# Design review: a nanobody against a phosphopantetheine attachment site

The starting design was a 117-residue nanobody (VHH) that could not be placed reliably on its target, the phosphopantetheine attachment site from Noviherbaspirillum humi. All structures and outcomes described here were computed rather than measured, and real binding may differ.

Starting design: QVQLQESGGGLVQAGGSLRLSCKASGIIVSRYIMTWYRQAPGKERELVALILADGIAFTVDSVKGRFTISRDNVQNTVYLEMNNLKPEDTAVYYCNARRFRTSIHYWGQGTQVTVSS

Target, possibly one domain of a larger protein: MTTTADLDPGLLAQVGTLLVHVLGLQKDECALRAETPLLHHLPQLDSMGVMQLLTALEEQFGIAVDDSDISSATFETLGSLTAYVAAARQA

This is the structural model for those sequences.
Amino acid sequence: MTTTADLDPGLLAQVGTLLVHVLGLQKDECALRAETPLLHHLPQLDSMGVMQLLTALEEQFGIAVDDSDISSATFETLGSLTAYVAAARQA
Amino acid sequence: QVQLQESGGGLVQAGGSLRLSCKASGIIVSRYIMTWYRQAPGKERELVALILADGIAFTVDSVKGRFTISRDNVQNTVYLEMNNLKPEDTAVYYCNARRFRTSIHYWGQGTQVTVSS
């Protein structure tokens, strides 16, 4: 399992940019760092936002999201979301 | 064979409450992202709420604070508790199980919720 400490900075930037686009965030609403909190910190990350984000991740990164692996931990921070993407690409 | 059966709909006065149930068979609800959708006449089906495998729930902003999705893993049932109902909540409510990996959706037949003023 890829940890946030091992993340490719390029992938982190790509996931963060997608997040901003999908959720319609303003520049001052989300810093694009691994530690940036998502769950319970972005009101745009509601049920619609979650579904749209997962769909966009599949499309942009060519991954197959596994529902049983999607949990609150997945959405804890930008780093945890990026780590999920990194792991899913290797599967 | 997968079946999702919604129940608990009906006619209710504005300000009232209803609890919808979605009994599942053929799948284990805790292994899916389980979702409630609704469709009002002449409108597109819209997402209302979802619940993740670990039980963490999300709603759309328009029902935040009024609707709660929950799950009973022993009964293999998903619930939508709806409080402070408004006429704009009138719709057929659908339970959905989606498996992203395979892009397979399972839908129930729907249950009608009608909120009168």
């Amino acid at each position: 399992m890829t940890t946030t400490a091992d993340l490719d900075p390029g992938l982190l930037a790509q996931v963060g940019t997608l997040l901003v686009h999908v959720l319609g965030l303003q520049k001052d609403e989300c810093a694009l760092r691994a530690e940036t909190p998502l769950l319970h910190h972005l009101p745009q990350l509601d049920s619609m936002g979650v579904m749209q984000l997962l769909t966009a991740l599949e499309e942009q990164f060519g991954i197959a999201v596994d529902d049983s692996d999607i949990s609150s931990a997945t959405f804890e921070t930008l780093g945890s979301l990026t780590a999920y993407v990194a792991a899913a690409r290797q599967a | 064979q997968v079946q999702l059966q919604e129940s608990g709909g009906g006619l209710v006065q504005a300000g009232g409450s209803l609890r919808l149930s979605c009994k599942a068979s053929g799948i284990i609800v805790s292994r899916y992202i389980m979702t409630w959708y609704r469709q009002a006449p002449g409108k597109e089906r819209e997402l209302v709420a979802l619940i993740l495998a670990d039980g963490i729930a999300f709603t759309v902003d328009s029902v935040k604070g009024r609707f709660t999705i929950s799950r009973d893993n022993v009964q293999n049932t998903v619930y939508l508790e709806m409080n402070n109902l408004k006429p704009e909540d009138t719709a057929v409510y659908y339970c959905n199980a989606r498996r992203f990996r395979t892009s397979i959706h399972y839908w129930g037949q729907g249950t009608q919720v009608t909120v009168s003023s």

Residues are numbered sequentially along each chain, without an antibody numbering scheme. Each mutant was made from the working design, meaning the best one up to that point, and compared with it.

## Asp54 to Glu and Arg99 to Ser

With Asp54 to Glu in CDR2 and Arg99 to Ser in CDR3, the binder was predicted to underperform the starting design. The pair lengthened an acidic side chain and removed a positive charge. Neither design had a dependable placement, so contacts could not explain the decline.

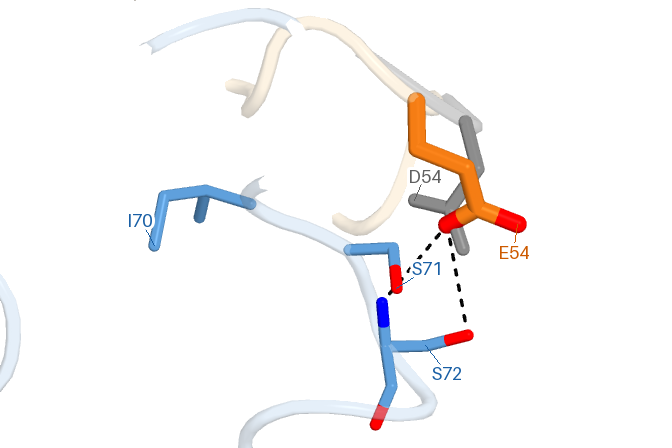
Asp54 to Glu near target Ile70, Ser71 and Ser72, with the old side chain gray, the new one orange and target residues blue. Only one of the repeated predictions is pictured each time, with dashes for its possible hydrogen bonds; the text goes by what most predictions agree on, which may be fewer bonds.

## Phe58 to Tyr

Phe58 to Tyr in CDR2 made the modelled interaction weaker. It added a hydroxyl to the ring, but with the binding geometry still unsettled, the surroundings of that group were unknown.

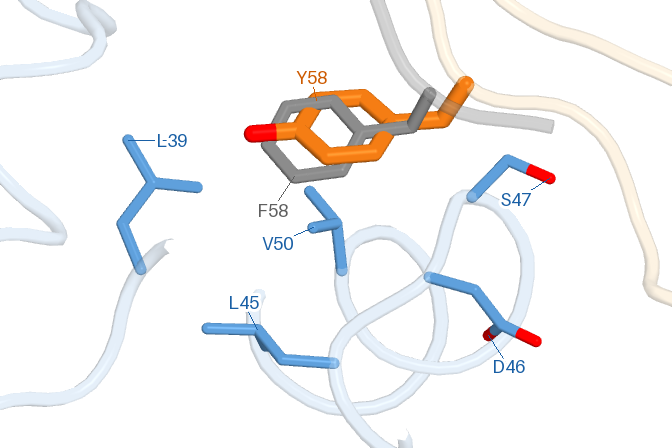
Phe58 to Tyr beside target Leu39, Leu45, Asp46, Ser47 and Val50.

## Arg99 to Gln

Arg99 to Gln seemed to help predicted binding, and this mutant became the working design. The binder now took a well-defined position, in which the neutral Gln99 only grazed target Asp67. So light a contact did not explain the gain, which may have come from a change in how CDR3 sat.

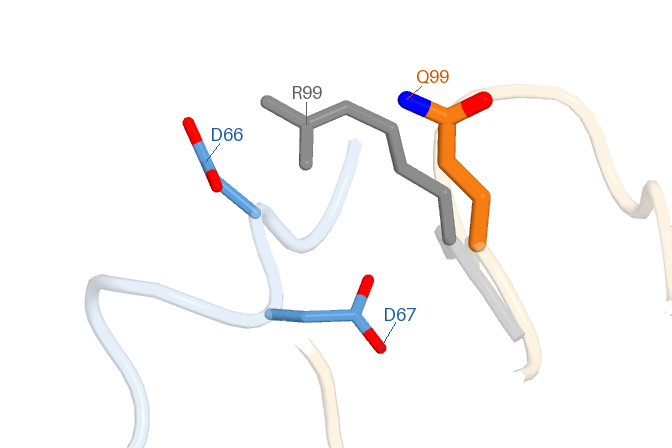
Arg99 to Gln near target Asp66 and Asp67.

## Phe58 to Ser

The binder bearing Phe58 to Ser was expected to engage the target less tightly than the working design. The phenyl ring had rested against target Leu39, Leu45, Asp46, Ser47 and Val50. With serine the placement became uncertain, probably because a small polar group could not cover this largely hydrophobic patch.

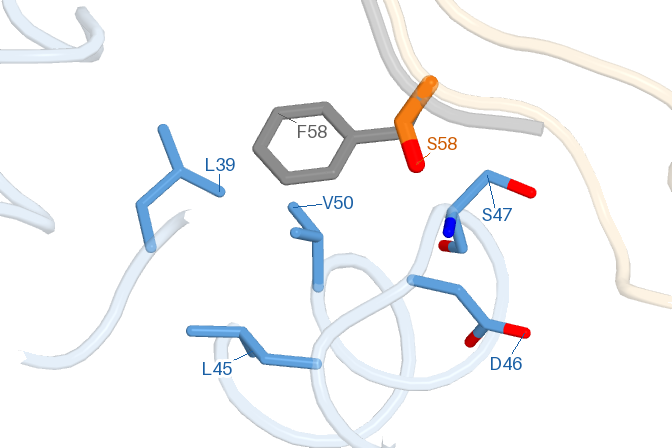
Phe58 to Ser with target Leu39, Leu45 and Val50.

## Tyr32 to Trp

With Tyr32 to Trp in CDR1, the binder was predicted to fall far short of the working design. Tyr32 had only brushed target Asp67, yet the mutant lost its defined position. That contact could not account for so large an effect, although the bulkier indole may have disturbed the binder's own loops.

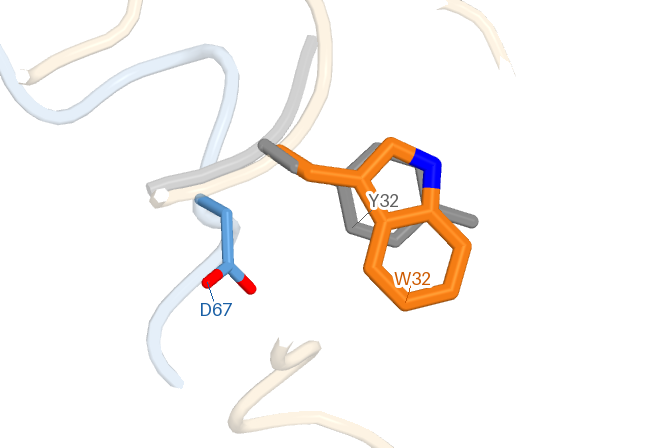
Tyr32 to Trp beside target Asp67.

## Arg31 to Lys

Arg31 to Lys made the computed interaction neither appreciably stronger nor weaker, and arginine was kept. Both CDR1 residues carried a positive charge and made only glancing contact with target Asp67 and Ser68, consistent with a tolerant spot at the rim of the interface.

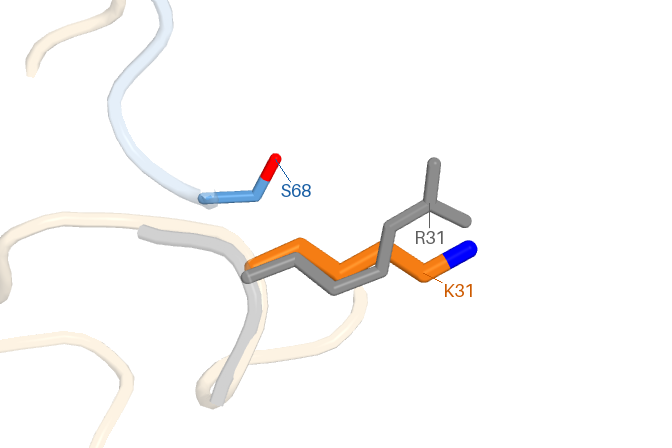
Arg31 to Lys beside target Ser68.

## Arg101 to Leu

Arg101 to Leu in CDR3 seemed to hurt predicted binding. Arginine had formed a salt bridge with target Asp66 and a main-chain hydrogen bond with target Val65. Leucine kept that hydrogen bond and lay against target Ala64 and Asp66, while binder Arg98 gained a hydrogen bond to target Thr55. These additions apparently did not repay the lost charge pairing.

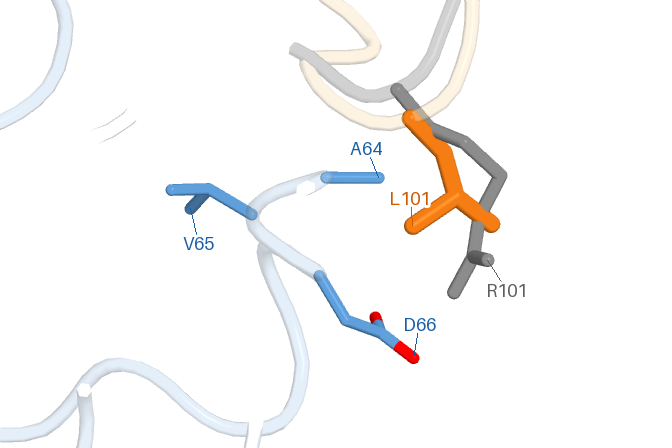
Arg101 to Leu with target Ala64, Val65 and Asp66.

## Thr59 to Gln and Phe100 to Tyr

The mutant bearing Thr59 to Gln and Phe100 to Tyr was modelled as binding far less tightly. Thr59 in CDR2 had hydrogen-bonded through its backbone to target Ser47. Phe100 in CDR3 had packed against target Met51, Leu54, Glu58 and Val65, with its backbone bonded to target Asp67. The mutant could not be placed reliably. Burying a tyrosine hydroxyl may have been costly, but neither substitution was tested alone.

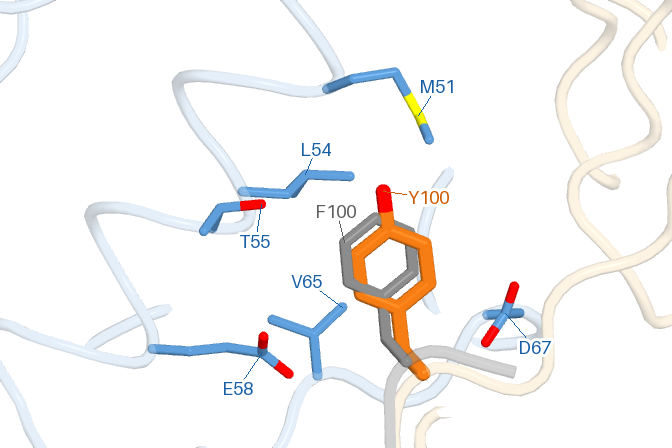
Phe100 to Tyr among target Met51, Leu54, Glu58, Val65 and Asp67.

## Ala53 to Arg

With Ala53 to Arg in CDR2, the binder underperformed the working design by a wide predicted margin. The alanine had sat against target Ser68, and with arginine no clear binding geometry remained. Although the target loop there was acidic, it plausibly left too little room for a long basic side chain.

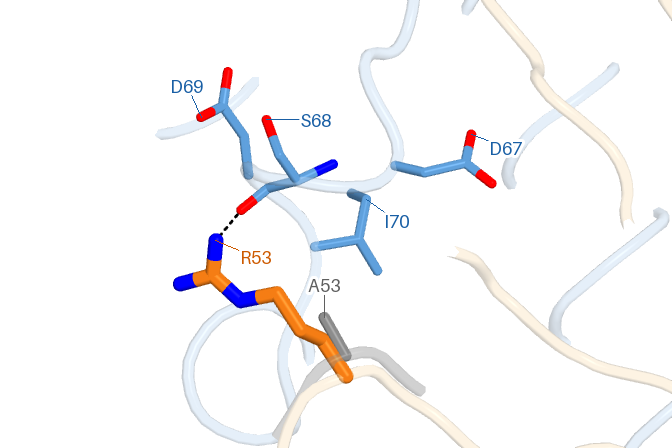
Ala53 to Arg beside target Asp67, Ser68, Asp69 and Ile70.

## Leu50 to Val and Leu52 to Gly

Together, Leu50 to Val and Leu52 to Gly made the modelled interaction much weaker. Binder Leu50 had covered target Ser47, Val50 and Met51, while binder Leu52 had met target Ile70, Ser71 and Phe75. Trimming both removed much nonpolar surface from CDR2, a likely reason the mutant no longer settled in place. Their separate costs were unknown.

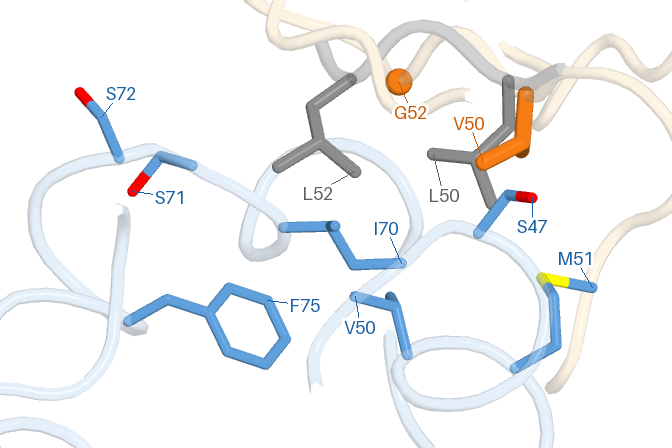
Leu50 to Val and Leu52 to Gly with target Val50, Met51, Ile70 and Phe75.

## Phe58 to Tyr in the Gln99 background

Phe58 to Tyr, now made with Gln99 present, seemed to hurt predicted binding severely. Phenylalanine had occupied the patch around target Leu39, Leu45 and Val50, whereas tyrosine left the complex poorly defined. The added hydroxyl presumably crowded the site or lacked a hydrogen-bond partner.

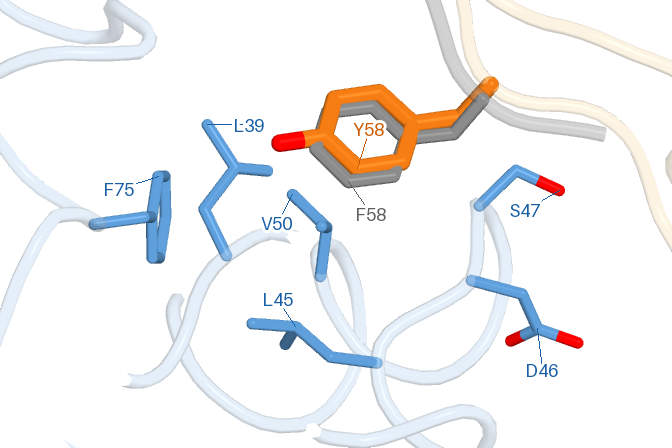
Phe58 to Tyr with target Leu39, Leu45, Val50 and Phe75.

## Ile56 to Thr

The binder bearing Ile56 to Thr in CDR2 was expected to engage the target more tightly, and the substitution was carried forward. Both residues leaned on target Ser72, so the contacts did not reveal why. A smaller, more polar side chain may have been a better neighbour for the serine.

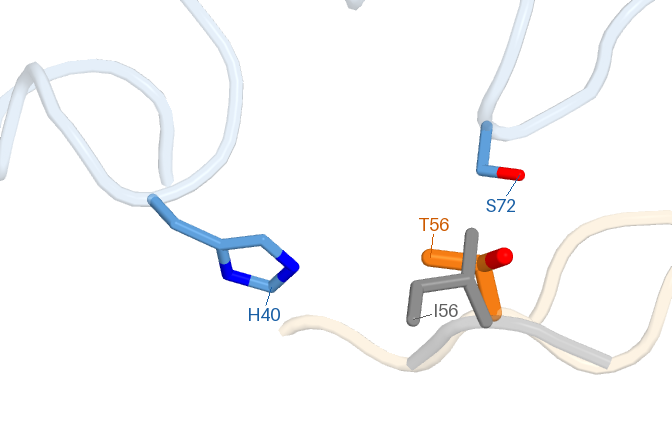
Ile56 to Thr near target His40 and Ser72.

## Ser103 to Arg

With Ser103 to Arg in CDR3, the binder was predicted to perform much like the working design, and serine stayed. Neither residue made lasting contact with the target, so the added charge apparently had no partner in this arrangement.

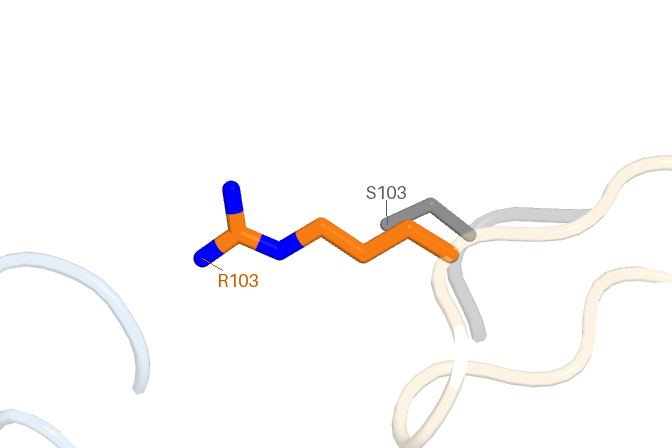
Ser103 to Arg, with no target residue close enough to be drawn.

## Ile33 to Leu and Phe100 to Ile

Ile33 to Leu with Phe100 to Ile made the computed interaction far weaker. Ile33 in CDR1 had packed against target Ile70, and Phe100 against the surface around target Met51, Leu54 and Val65. Both had made backbone hydrogen bonds to target Asp67. The replacements were still hydrophobic, yet the placement became unreliable, suggesting that shape mattered at one or both positions.

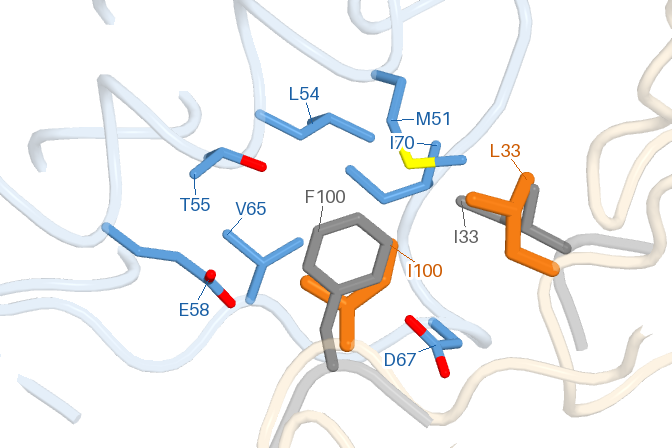
Ile33 to Leu and Phe100 to Ile with target Met51, Leu54, Val65, Asp67 and Ile70.

## Tyr32 to His, Phe58 to Trp and Gln99 to Lys

Combining Tyr32 to His, Phe58 to Trp and Gln99 to Lys seemed to hurt predicted binding. His32 and Lys99 skimmed target Asp67 as their predecessors had, and Trp58 kept the contacts with target Leu39, Asp46, Ser47 and Val50. Elsewhere, binder Leu47, Leu50 and Leu52 lost their packing against target Met51, Val50 and Phe75, respectively. The larger ring may have propped this face away, though its effect was not isolated.

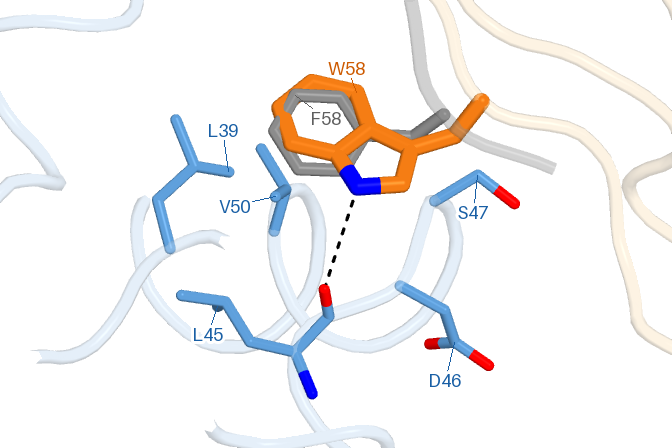
Phe58 to Trp beside target Leu39, Asp46, Ser47 and Val50.

## Thr59 to Leu, Phe100 to Lys and Ser103 to Arg

The mutant bearing Thr59 to Leu, Phe100 to Lys and Ser103 to Arg was modelled as binding more tightly and became the working design. Lys100 gave up the phenylalanine's packing and backbone hydrogen bond for a salt bridge with target Asp66. Arg103 paired with target Glu58 and Glu59, and binder Arg98 with target Asp67. Meanwhile, Leu59 only brushed target Asp46 and Ser47, without the threonine's backbone bonds, and binder Arg101 lost its main-chain bond to target Val65.

CDR3 thus appeared to have traded a hydrophobic grip for an electrostatic one on the target's acidic surface. Because Ser103 to Arg alone had changed little, its salt bridges probably depended on one or both accompanying substitutions.

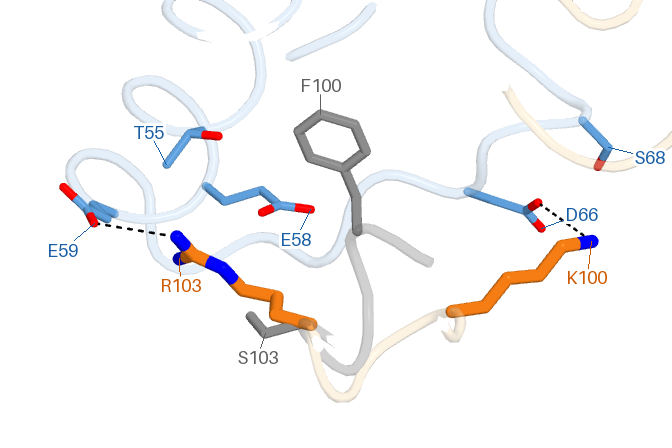
Phe100 to Lys and Ser103 to Arg near target Glu58, Glu59 and Asp66, with the old binder laid onto the new pose.

## Arg31 to Met, Arg101 to Ile and Arg103 to Leu

With Arg31 to Met, Arg101 to Ile and Arg103 to Leu, the binder was predicted to underperform the working design. Met31 gained a main-chain hydrogen bond with target Ser68, but Ile101 lost the packing against target Ala64. Leu103 merely grazed target Glu58 where arginine had formed salt bridges. Lost charge pairing was a likely cause, though the three effects could not be separated.

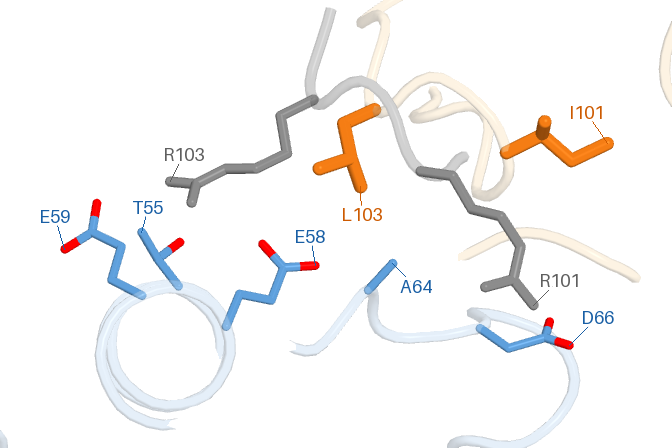
Arg101 to Ile and Arg103 to Leu with target Glu58, Glu59, Ala64 and Asp66.

## Arg103 to Asp

Arg103 to Asp made the modelled interaction weaker. The salt bridges with target Glu58 and Glu59 disappeared, and the aspartate, presumably repelled by those carboxylates, found no stable contact. This single substitution supported a role for positive charge here in this background.

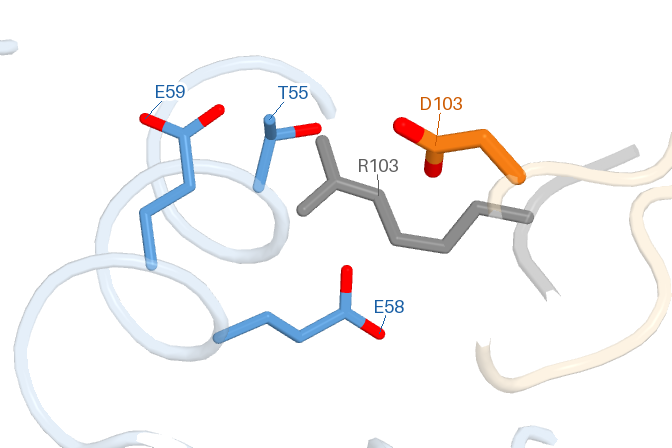
Arg103 to Asp near target Thr55, Glu58 and Glu59.

## Ala57 to Pro and Arg101 to Tyr

Ala57 to Pro with Arg101 to Tyr seemed to help predicted binding, and both were kept. Neither residue at binder position 57 held a contact with the target, and Tyr101 lay against target Ala64 as arginine had. Binder Arg31 gained a main-chain hydrogen bond with target Ser68. Proline may have stiffened CDR2, or tyrosine may have packed better where arginine no longer formed a salt bridge, but neither could be credited alone.

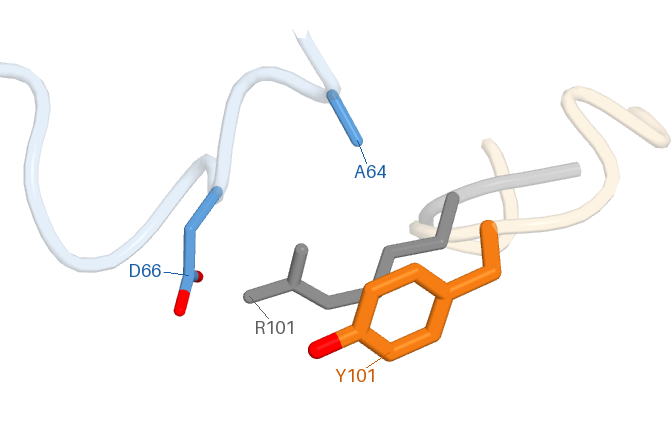
Arg101 to Tyr beside target Ala64 and Asp66.

## The final design

The best design overall was: QVQLQESGGGLVQAGGSLRLSCKASGIIVSRYIMTWYRQAPGKERELVALILADGTPFLVDSVKGRFTISRDNVQNTVYLEMNNLKPEDTAVYYCNARQKYTRIHYWGQGTQVTVSS

It carried Ile56 to Thr, Ala57 to Pro, Thr59 to Leu, Arg99 to Gln, Phe100 to Lys, Arg101 to Tyr and Ser103 to Arg. Its predicted binding was far better than that of the starting design, and its interface was modelled with confidence. Binder Leu59 now made the backbone hydrogen bonds to target Ser47 seen earlier with threonine.

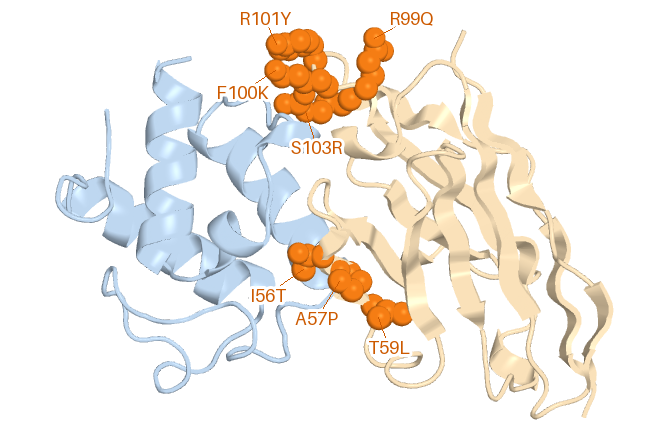
The final complex, with the target pale blue, the binder pale orange and side chains that differ from the start as orange spheres.

## What this target wants from a binder

The predictions favored a closely fitted hydrophobic face built around CDR2. Binder Phe58 covered target Leu39 and Val50, binder Leu47 and Leu50 met target Met51, and binder Ile33 and Leu52 met target Ile70, with Leu52 also reaching target Phe75. Hydrogen bonds bordered this face, from the binder's backbone to target Ser47, Asp67 and Ser68, and from binder Asp54 to target Ser72. Threonine was preferred over isoleucine at binder position 56.

In CDR3, the predictions favored basic side chains placed where they could reach acids: Arg98 with target Glu58 and Asp67, Lys100 with target Asp66, and Arg103 with target Glu58. Positive charge was not useful everywhere, since glutamine did better than arginine at binder position 99.

On the binder, the predictions argued against serine or tyrosine at 58, tryptophan at 32, arginine at 53, aspartate at 103, and shrinking Leu50 and Leu52 together. Overall, they favored preserving the shape of the hydrophobic face while matching CDR3 to the target's acidic surface.